The target was a chloramphenicol phosphotransferase from an unclassified member of the candidate division Zixibacteria.

Target sequence: MKSGKIIFINGVSSSGKSLLAIELQKRLTEDFFHIQLDDFIEMMPRTDDLEMFMRMVSGMNRSIAVMAEEQNNLIVDHVVIDKTWMDQCLELLGGRYVLFVGLHCPLEELERRERKRDSRRRGFARAQIENIHKGKIYDIELDTHVLGVEQCAEQMLDFYLNSFPTAFEKMRAAAGLTH

Starting nanobody, numbered sequentially rather than by an antibody scheme: QVQLQESGGGLVQAGGSLRLSCAASGGTSRIEMMAWFRQAPGKAREFAAGISKDGSSTDYEDSVKGRFTISRDNAKNTMYLQMNSLKPEDTAVYYCAAITIMGLVQPSGSDRGIYWGKGTQVTVSS

The two are predicted to dock like this:
Amino acid sequence: MKSGKIIFINGVSSSGKSLLAIELQKRLTEDFFHIQLDDFIEMMPRTDDLEMFMRMVSGMNRSIAVMAEEQNNLIVDHVVIDKTWMDQCLELLGGRYVLFVGLHCPLEELERRERKRDSRRRGFARAQIENIHKGKIYDIELDTHVLGVEQCAEQMLDFYLNSFPTAFEKMRAAAGLTH
Amino acid sequence: QVQLQESGGGLVQAGGSLRLSCAASGGTSRIEMMAWFRQAPGKAREFAAGISKDGSSTDYEDSVKGRFTISRDNAKNTMYLQMNSLKPEDTAVYYCAAITIMGLVQPSGSDRGIYWGKGTQVTVSS
């Protein structure tokens, strides 16, 4: 294959995506980069400029494609809650190996974590859940709260070794982006 | 940038009612959630009620459930808080908050992407 392989994890901010990505890196025999939204957020200037934020996410999505074109294998750790972000990823990553993973966590557990950490963020997990999985087709759907990170990583590895991902191409066909 | 303007505060007797409004402008298509917070003198700002962008999901702090009703009119980009059966302990500055898509994905402790109004005073006399 000309392009690197992509394992794309989509889930709410507190669903354990980073821990899952790290555990999966250990188990894969090939070397995978970990690309995460949180690193791009950390690089941003201190600003409330919404248009800069949207340009940063667009740049991240384009960077995923560029990294894969350089034959790098990637684990992408993302919070795809905007339709334009999903549309961009479908357009940029089409025709590539993309294993699309939905990572879930029970709403009650997310709300418990919110109330303990930062009361000003009450309701954020509920708002994320309403949008993050809407209209998405996944190759695998997992829940690190139910299964634990190690079992989730084992299921992802098993799929990676034994199956072929189709979720991105199904979503592209539904959006009219296929040939 | 999102800008928020509260109105409808004032002085009311215990048992009375008030309706707060929060008009949003600038960048409103990226608002994912709106909420009312309140801050009593000498106390931390606390969540009172929240509503999703399409109005389908609401959340209330326990002490206001059944008395306060949050709603929104998306055509006007305006959120409302109907406050009934008011008590002296409801006395506070009430702040409108708009949470954008940027705010939703920030790590805990970050205020980026959360926009606040200037607040409106609600005073409930016994």
């Amino acid at each position: 294959m000309k392009s690197g392989k992509i394992i794309f994890i989509n889930g709410v901010s507190s669903s354990g995506k980073s821990l899952l990505a790290i555990e999966l890196q250990k188990r894969l025999t090939e070397d995978f980069f970990h690309i995460q939204l949180d690193d791009f957020i950390e690089m941003m200037p201190r600003t409330d400029d919404l248009e800069m934020f949207m340009r940063m996410v667009s740049g991240m999505n384009r960077s995923i494609a560029v990294m894969a074109e350089e034959q790098n294998n990637l684990i992408v750790d993302h919070v795809v809650i905007d339709k334009t972000w999903m549309d961009q990823c479908l357009e940029l990553l089409g025709g590539r190996y993309v294993l699309f993973v939905g990572l879930h966590c029970p709403l009650e557990e997310l709300e418990r974590r919110e109330r303990k950490r930062d009361s000003r963020r009450r309701g954020f997990a509920r708002a994320q859940i309403e949008n993050i999985h809407k209209g998405k087709i996944y190759d695998i759907e997992l829940d690190t709260h139910v299964l634990g990170v190690e079992q989730c990583a084992e299921q992802m590895l098993d799929f990676y070794l034994n199956s072929f991902p189709t979720a991105f191409e199904k979503m592209r066909a539904a959006a009219g982006l296929t040939h | 940038q999102v800008q928020l303007q509260e109105s409808g505060g004032g002085l009311v007797q215990a048992g009375g009612s008030l309706r707060l409004s929060c008009a949003a402008s600038g960048g409103t298509s990226r608002i994912e959630m709106m909420a009312w917070f309140r801050q009593a003198p000498g106390k931390a700002r606390e969540f009172a009620a929240g509503i999703s962008k399409d109005g389908s999901s609401t959340d209330y702090e326990d002490s206001v459930k059944g008395r306060f009703t949050i709603s929104r009119d998306n055509a006007k980009n305006t959120m409302y808080l109907q406050m009934n059966s008011l008590k002296p302990e409801d006395t506070a500055v009430y702040y409108c908050a708009a949470i954008t898509i940027m705010g939703l994905v920030q790590p805990s402790g970050s205020d980026r992407g959360i926009y606040w109004g200037k607040g409106t005073q609600v005073t409930v006399s016994s």

All structures and effects on binding described here were predicted by computer, and none was measured.

The first design combined two CDR3 mutations, Leu104Pro and Ser108Tyr. Leu104 had lain against the target's Ile81, Phe124, Ala127 and Gln128, with a backbone hydrogen bond to Gln128, while Ser108 only grazed the target's Arg117, Asp118 and Arg121. Of the two nanobodies, the parent (the best design so far) was by far the better predicted binder. The variant could not be placed reliably on the target. Proline restricts the backbone and lacks an amide hydrogen, so it may have disrupted the loop, though the bulky tyrosine could also have been responsible.

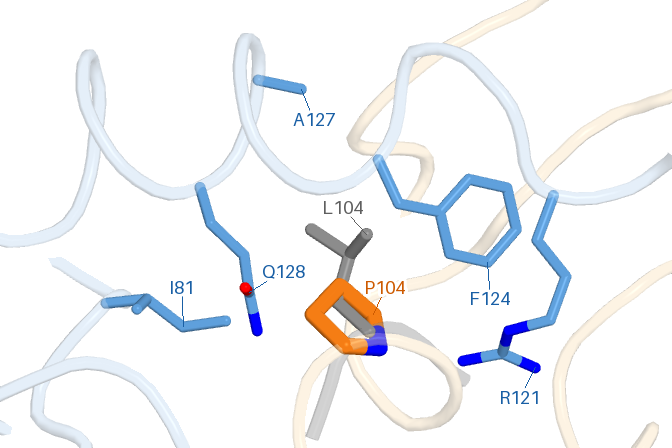
Leu104Pro beside the target's Ile81, Phe124, Ala127 and Gln128, with the old side chain gray, the new one orange and target residues blue. Only one of the repeated predictions is pictured each time, with dashes for its possible hydrogen bonds; the discussion ignores those that don't recur across predictions.

Thr100Phe and Met102Phe put two aromatic rings into CDR3. Both original residues had touched the target's Leu50, and Met102 also reached its Asp48 and Phe53. When the pair was modeled, the complex was destabilized. Phe100 still met Leu50, but Phe102 did not, and the binder's Gly109 lost a backbone hydrogen bond to the target's Asp118. Rigid rings probably fitted this surface less well than the original side chains.

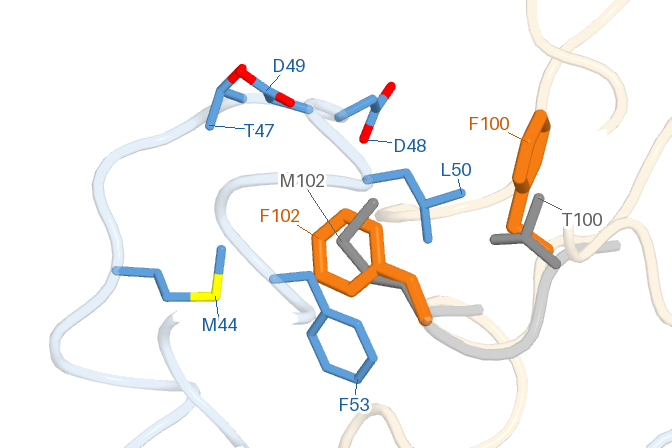
Met102Phe and Thr100Phe near the target's Asp48, Leu50 and Phe53.

Met33Leu and Met102Leu replaced two methionines. Met33, in CDR1, had rested on the target's Gly123 and Phe124, and Met102 on its Asp48, Leu50 and Phe53. The binder with both leucines was predicted to match the parent, which was retained. Leu33 kept both contacts, while Leu102 let go of Leu50. Leucine resembles methionine in size and hydrophobicity, which likely explains the tolerance.

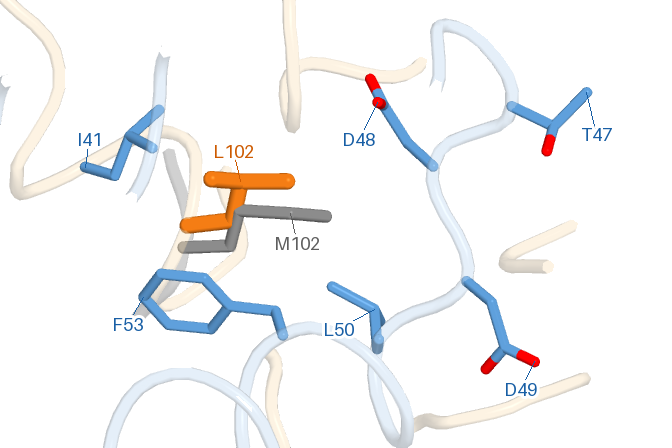
Met102Leu near the target's Asp48, Leu50 and Phe53.

The next design carried Ser52Lys, Leu104Met and Val105Gln. Ser52, in CDR2, had just brushed the target's Glu130. Leu104 sat against the target's Ile81, Phe124, Ala127 and Gln128, and Val105 among its Leu37, Phe53, Val79 and Ile81. Of the two, the parent was computed to bind better. Lys52 formed a salt bridge with Glu130, Met104 lost Ile81, and Gln105 stayed in the pocket, hydrogen bonding to the Val79 backbone. The cost of burying a polar amide among hydrophobic residues may have outweighed the new bonds.

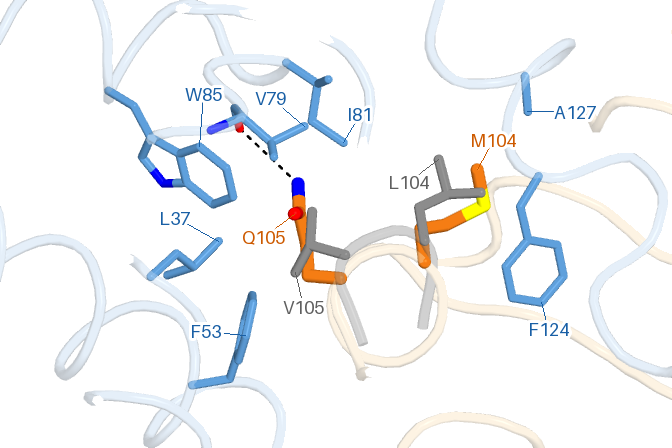
Val105Gln and Leu104Met among the target's Leu37, Phe53, Val79, Ile81 and Phe124.

Gly103Gln and Pro107Asp changed two residues of the kinds that shape loops. Gly103 had made a backbone hydrogen bond to the target's Arg121, and Pro107 lightly touched its Ile41 and Arg121. Modeling these mutations gave a less stable complex. Gln103 traded that bond for contact with the target's Phe124. Asp107 formed a salt bridge with the target's Arg117 but also approached its Asp38, so repulsion may have offset the gain.

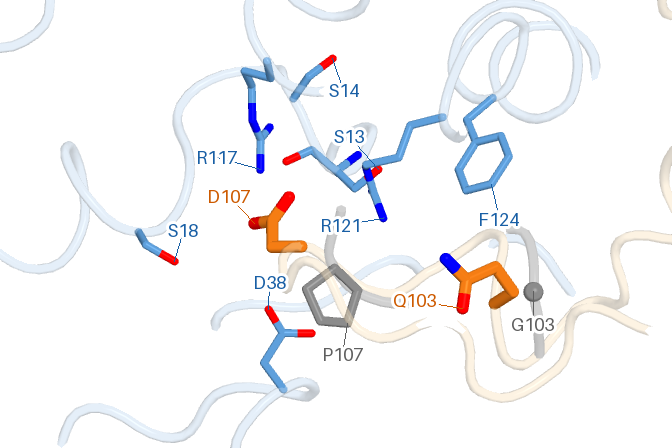
Pro107Asp and Gly103Gln near the target's Asp38, Arg117, Arg121 and Phe124.

Arg30Gly, Gln106Leu and Arg112Leu removed three polar side chains. Arg30, in CDR1, had formed a salt bridge with the target's Glu51 and touched its Met54. Gln106 bonded through its backbone to the target's Arg121, and Arg112 to the target backbone at Ile41 and Pro45. This binder was expected to perform about as well as the parent, which stayed. Gly30 made almost no contact, Leu106 kept its backbone bond and added Ile41, and Leu112 lay along target residues 46 to 48. Either the salt bridge was worth little or the new packing compensated.

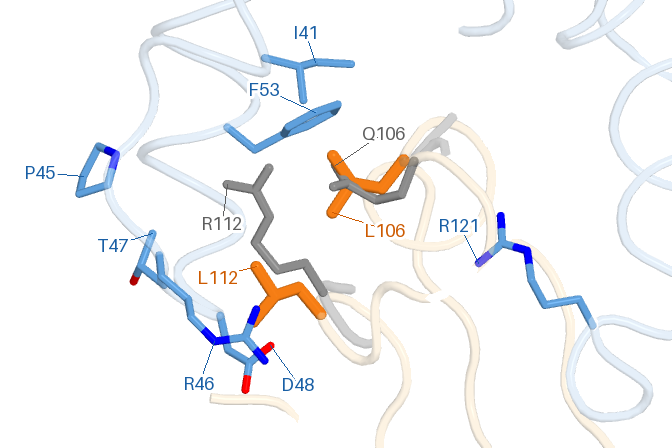
Arg112Leu and Gln106Leu near the target's Ile41, Arg46, Thr47, Asp48 and Arg121.

Thr100Tyr was then paired with Gly113Ser. Thr100 had touched the target's Leu50, and the backbone of Gly113 had hydrogen bonded to its Asp48. Between parent and variant, the prediction favored the parent by a wide margin. No dependable binding arrangement emerged, leaving no contacts to interpret. A large ring at 100 or a side chain at 113 might have disturbed the loop.

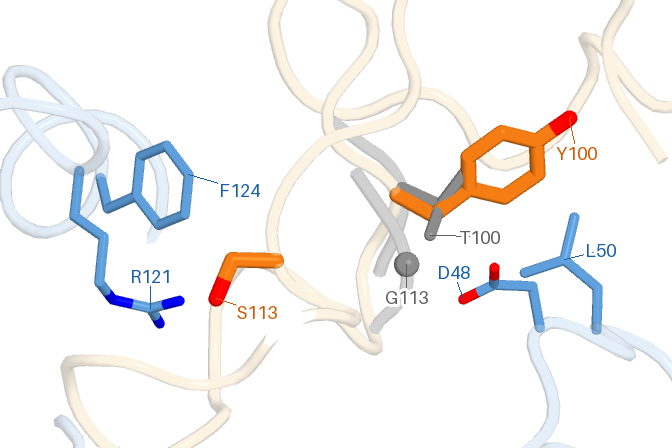
Gly113Ser and Thr100Tyr overlaid on the parent's pose, near the target's Asp48 and Leu50.

Ser57Leu, Thr100Ser and Tyr115Pro came together. Ser57, in CDR2, had skimmed the target's Arg126 and Glu130, Thr100 touched its Leu50, and Tyr115 both leaned on its Asp48 and hydrogen bonded to that residue's backbone. In the model, these mutations destabilized the complex. Leu57 reached Glu130 and Ser100 kept Leu50, but Pro115 had no lasting contact with the target. Losing the tyrosine's hold on Asp48 was a plausible cause.

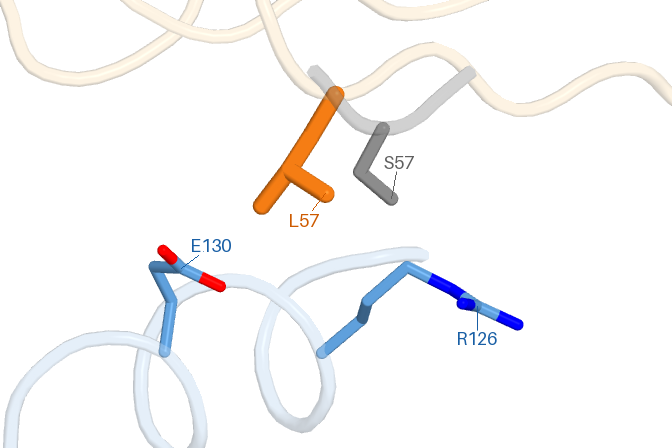
Ser57Leu beside the target's Arg126 and Glu130.

Arg30Tyr and Met33Leu both lay in CDR1. Arg30 had engaged the target's Glu51 and Met54, and Met33 its Gly123 and Phe124. The binder with these mutations was predicted to outbind the parent, and it became the new parent. Tyr30 spread across the target's Leu50, Glu51 and Met54 and hydrogen bonded to Glu51, while Leu33 preserved the methionine's contacts. A ring with a polar tip seemed well suited to this mixed helical surface, although neither mutation was tested alone.

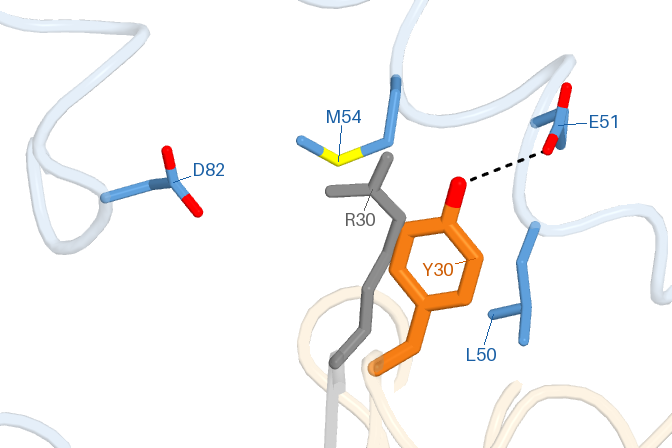
Arg30Tyr against the target's Leu50, Glu51 and Met54.

Gly103Lys and Gly113Leu gave side chains to two CDR3 glycines. Gly103 had its backbone bond to the target's Arg121, and in this parent Gly113 only just met the target's Asp48. Of the two designs, the parent was the stronger predicted binder. Leu113 settled against Asp48, while Lys103 touched the target's Phe124, lost the backbone bond and brought positive charge near Arg121. The binder's Ile101 also slipped off the target's Phe53, suggesting that the added bulk shifted the loop.

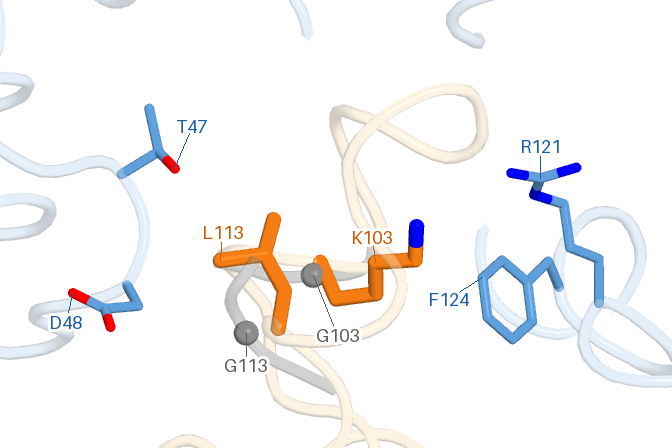
Gly103Lys and Gly113Leu near the target's Asp48, Arg121 and Phe124.

Ser57Asn accompanied a second use of Thr100Tyr. Ser57 had been at the fringe of the target's Arg126 and Glu130, and Thr100 against its Leu50. The modeled complex was destabilized. Asn57 met Arg126 and Tyr100 kept Leu50, but the binder's Ile101 lost the target's Phe53, and its Tyr30 no longer lay against Glu51. As with phenylalanine earlier, a ring at 100 gained no new partner and may have displaced its neighbors.

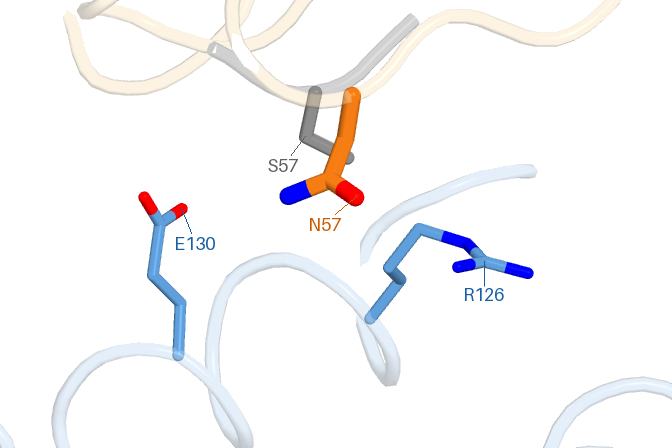
Ser57Asn beside the target's Arg126 and Glu130.

Gln106Trp and Ser108Gly enlarged one CDR3 side chain and removed another. Gln106 had contributed a backbone bond to the target's Arg121, and Ser108 only glancing contacts with its Arg117, Asp118 and Arg121. The variant was computed to bind on a par with the parent and was not carried forward. Trp106 kept the bond and reached the target's Ile41, Met44 and Phe53, while Gly108 remained marginal. The binder's Val105 lost Ile41, so the ring may have partly redistributed existing contacts.

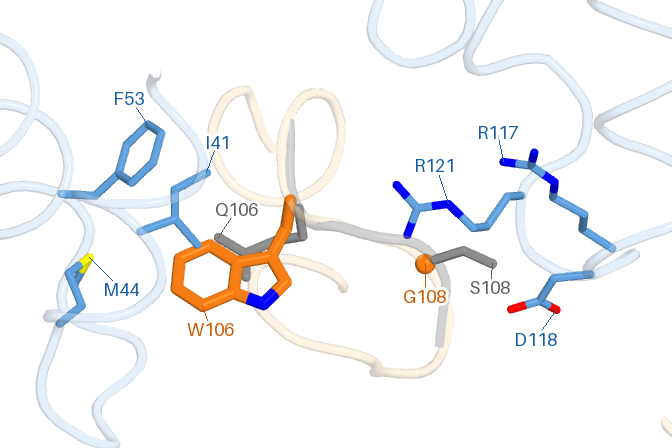
Gln106Trp and Ser108Gly near the target's Ile41, Met44, Phe53 and Arg121.

Another design joined Ser52Thr, Gly103Arg and Pro107Ser. Ser52 had grazed the target's Glu130 and Pro107 its Ile41 and Arg121, while Gly103 bonded to Arg121. Neither design was the better predicted binder, so the parent remained. Thr52 met the target's Ala127, and Ser107 hydrogen bonded to its Ser13 and Asp38. Arg103, like lysine before it, touched the target's Phe124 and placed a like charge near Arg121. That charge was evidently tolerable here, perhaps because the other mutations compensated.

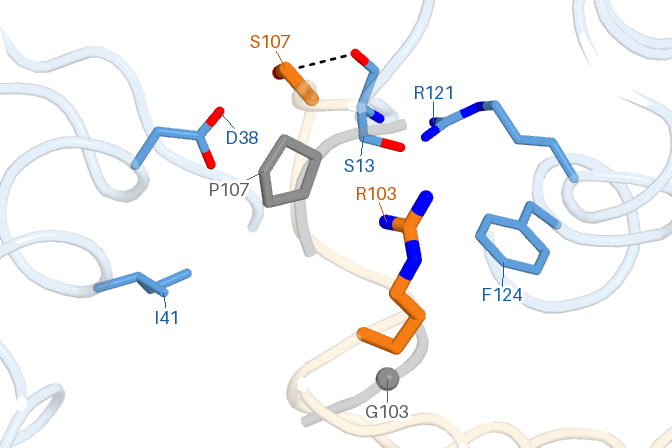
Pro107Ser and Gly103Arg near the target's Ser13, Asp38, Arg121 and Phe124.

Ile99Trp and Met102Tyr altered the start of CDR3. Ile99 had rested on the target's Phe124, and Met102 on its Asp48, Leu50 and Phe53. When they were modeled, the complex was greatly destabilized. Trp99 kept Phe124, but the binder's Ile114 lost it. Tyr102 held Phe53 and reached the target's Met44 while leaving Asp48 and Leu50. Two large rings probably crowded the loop, though the contacts did not fully explain so large a loss.

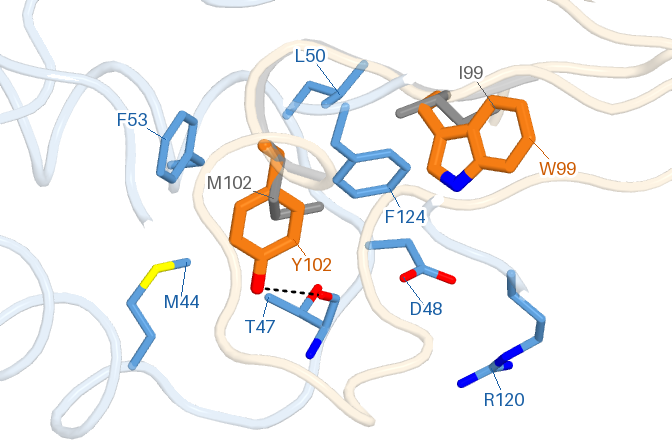
Met102Tyr and Ile99Trp near the target's Met44, Leu50, Phe53 and Phe124.

Tyr30Phe, Ile101Lys and Met102Leu were tested together. Tyr30 had covered the target's Leu50, Glu51 and Met54, hydrogen bonding to Glu51. Ile101 contacted the target's Phe53, Ile81, Asp82 and Trp85, and Met102 its Asp48, Leu50 and Phe53. This binder was predicted to underperform the parent. Phe30 kept the packing without the hydrogen bond, and Leu102 lost Asp48. Lys101 gained a salt bridge to Asp82 but gave up both aromatic partners, probably a poor exchange in a largely hydrophobic site.

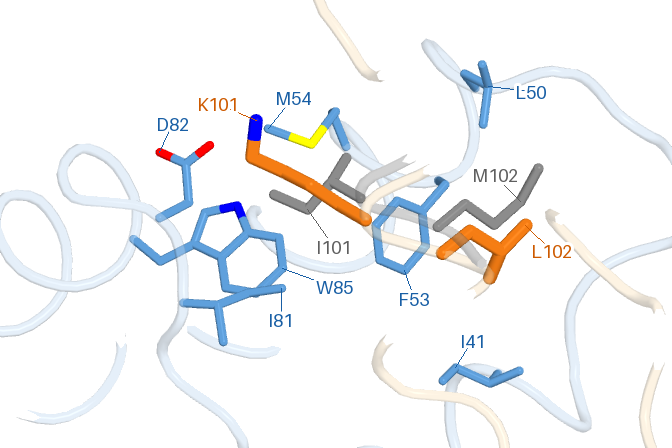
Ile101Lys and Met102Leu near the target's Leu50, Phe53, Ile81, Asp82 and Trp85.

Leu33Glu, Asp59Gly and Gly109Asn involved all three CDRs. Leu33 had lain on the target's Gly123 and Phe124, Asp59 formed a salt bridge with its Arg122, and Gly109 made backbone bonds to its Asp118 and Arg120. The prediction preferred neither design, and the parent was kept. Gly59 and Asn109 lost those bonds, but Glu33 formed a salt bridge with the target's Arg126, and the binder's framework residues Ala35 and Phe37 met Phe124. This edge of the interface seemed able to exchange one set of contacts for another.

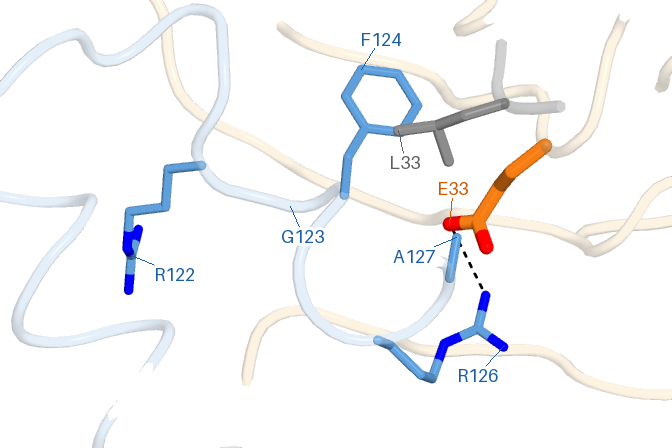
Leu33Glu near the target's Gly123, Phe124, Arg126 and Ala127.

Tyr30Arg restored the original CDR1 residue, alongside Ile101Glu. Tyr30 had spanned the target's Leu50, Glu51 and Met54, and Ile101 its Phe53, Ile81, Asp82 and Trp85. With these mutations, the computed complex was less stable. Arg30 kept Met54 and paired with Asp82 but left Leu50 and Glu51. Glu101 lost Phe53 and Trp85 and sat near the like-charged Asp82. Both charges at 101 had now lost the same aromatic contacts, suggesting that hydrophobicity mattered more there than charge pairing.

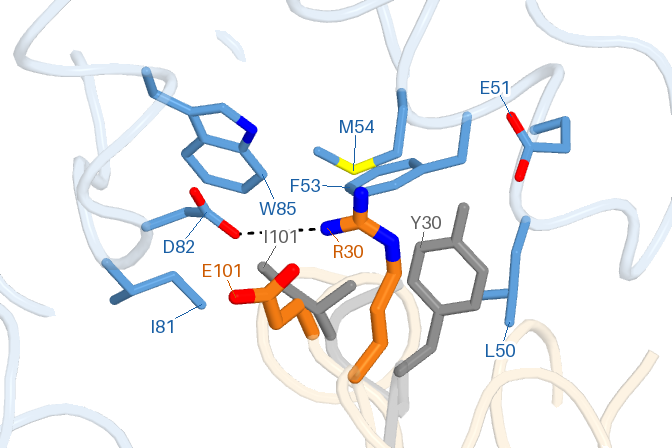
Ile101Glu and Tyr30Arg near the target's Phe53, Met54, Asp82 and Trp85.

Gly27Leu, Ser56Arg and Gln106Ala made up the next design. Gly27, in CDR1, had scarcely reached the target's Leu50, Ser56 had brushed its Glu130, and Gln106 had its backbone bond to the target's Arg121. This binder was predicted to outbind the parent, and all three mutations were carried forward. Leu27 lay against the target's Leu50 and Glu51, while Arg56 found no consistent partner. Ala106 kept the backbone bond, and the neighboring Pro107 settled against the target's Asp38 and Ile41. Added packing from CDR1 and a closer CDR3 fit were both plausible causes.

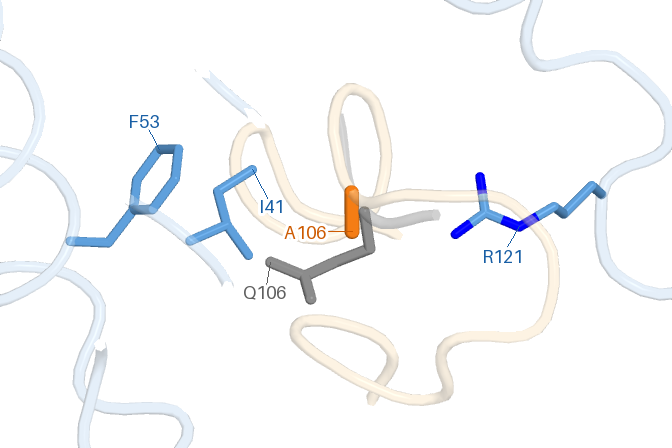
Gln106Ala near the target's Ile41, Phe53 and Arg121.

That design was the best overall, differing from the start by Gly27Leu, Arg30Tyr, Met33Leu, Ser56Arg and Gln106Ala. It was predicted to bind better than the starting nanobody, with moderate confidence in the modeled interface.

Final sequence: QVQLQESGGGLVQAGGSLRLSCAASGLTSYIELMAWFRQAPGKAREFAAGISKDGRSTDYEDSVKGRFTISRDNAKNTMYLQMNSLKPEDTAVYYCAAITIMGLVAPSGSDRGIYWGKGTQVTVSS

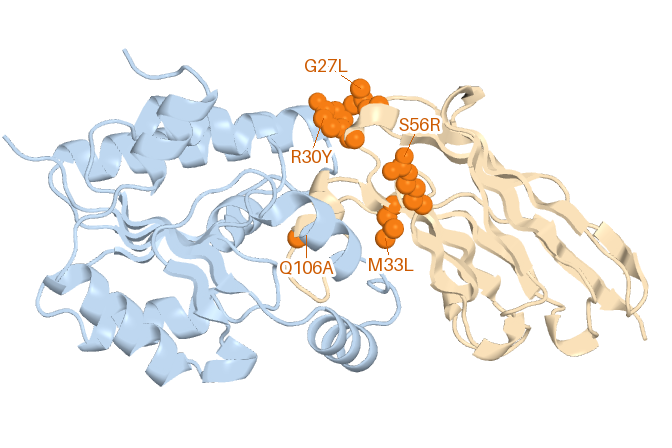
The whole final complex, with the target pale blue, the binder pale orange and side chains that differ from the start as orange spheres.

Because mutations always came in groups, the preference at any single position remained an inference. The predictions favored a hydrophobic, nonaromatic CDR3 core, with the binder's Ile99 and Leu104 against the target's Phe124, Ile101 against its Phe53, Ile81 and Trp85, Met102 between its Leu50 and Phe53, and Val105 in the pocket lined by its Leu37 and Val79. In CDR1 they favored leucine at 27 and tyrosine at 30, covering the target helix around Leu50 and Met54.

Around that core, the best design kept salt bridges from the binder's Asp59 and Asp111 to the target's Arg122 and Arg120, and hydrogen bonds from its Gly113 and Tyr115 to the target's Asp48. Binder position 106 bonded through its backbone and accepted side chains from alanine to tryptophan. The predictions disfavored designs with aromatic rings at binder positions 99, 100 or 102, charged or polar residues at 101 or 105, proline at 104 or 115, or a side chain at 113. On this target, they generally favored preserving hydrophobic packing over trading it for a new salt bridge.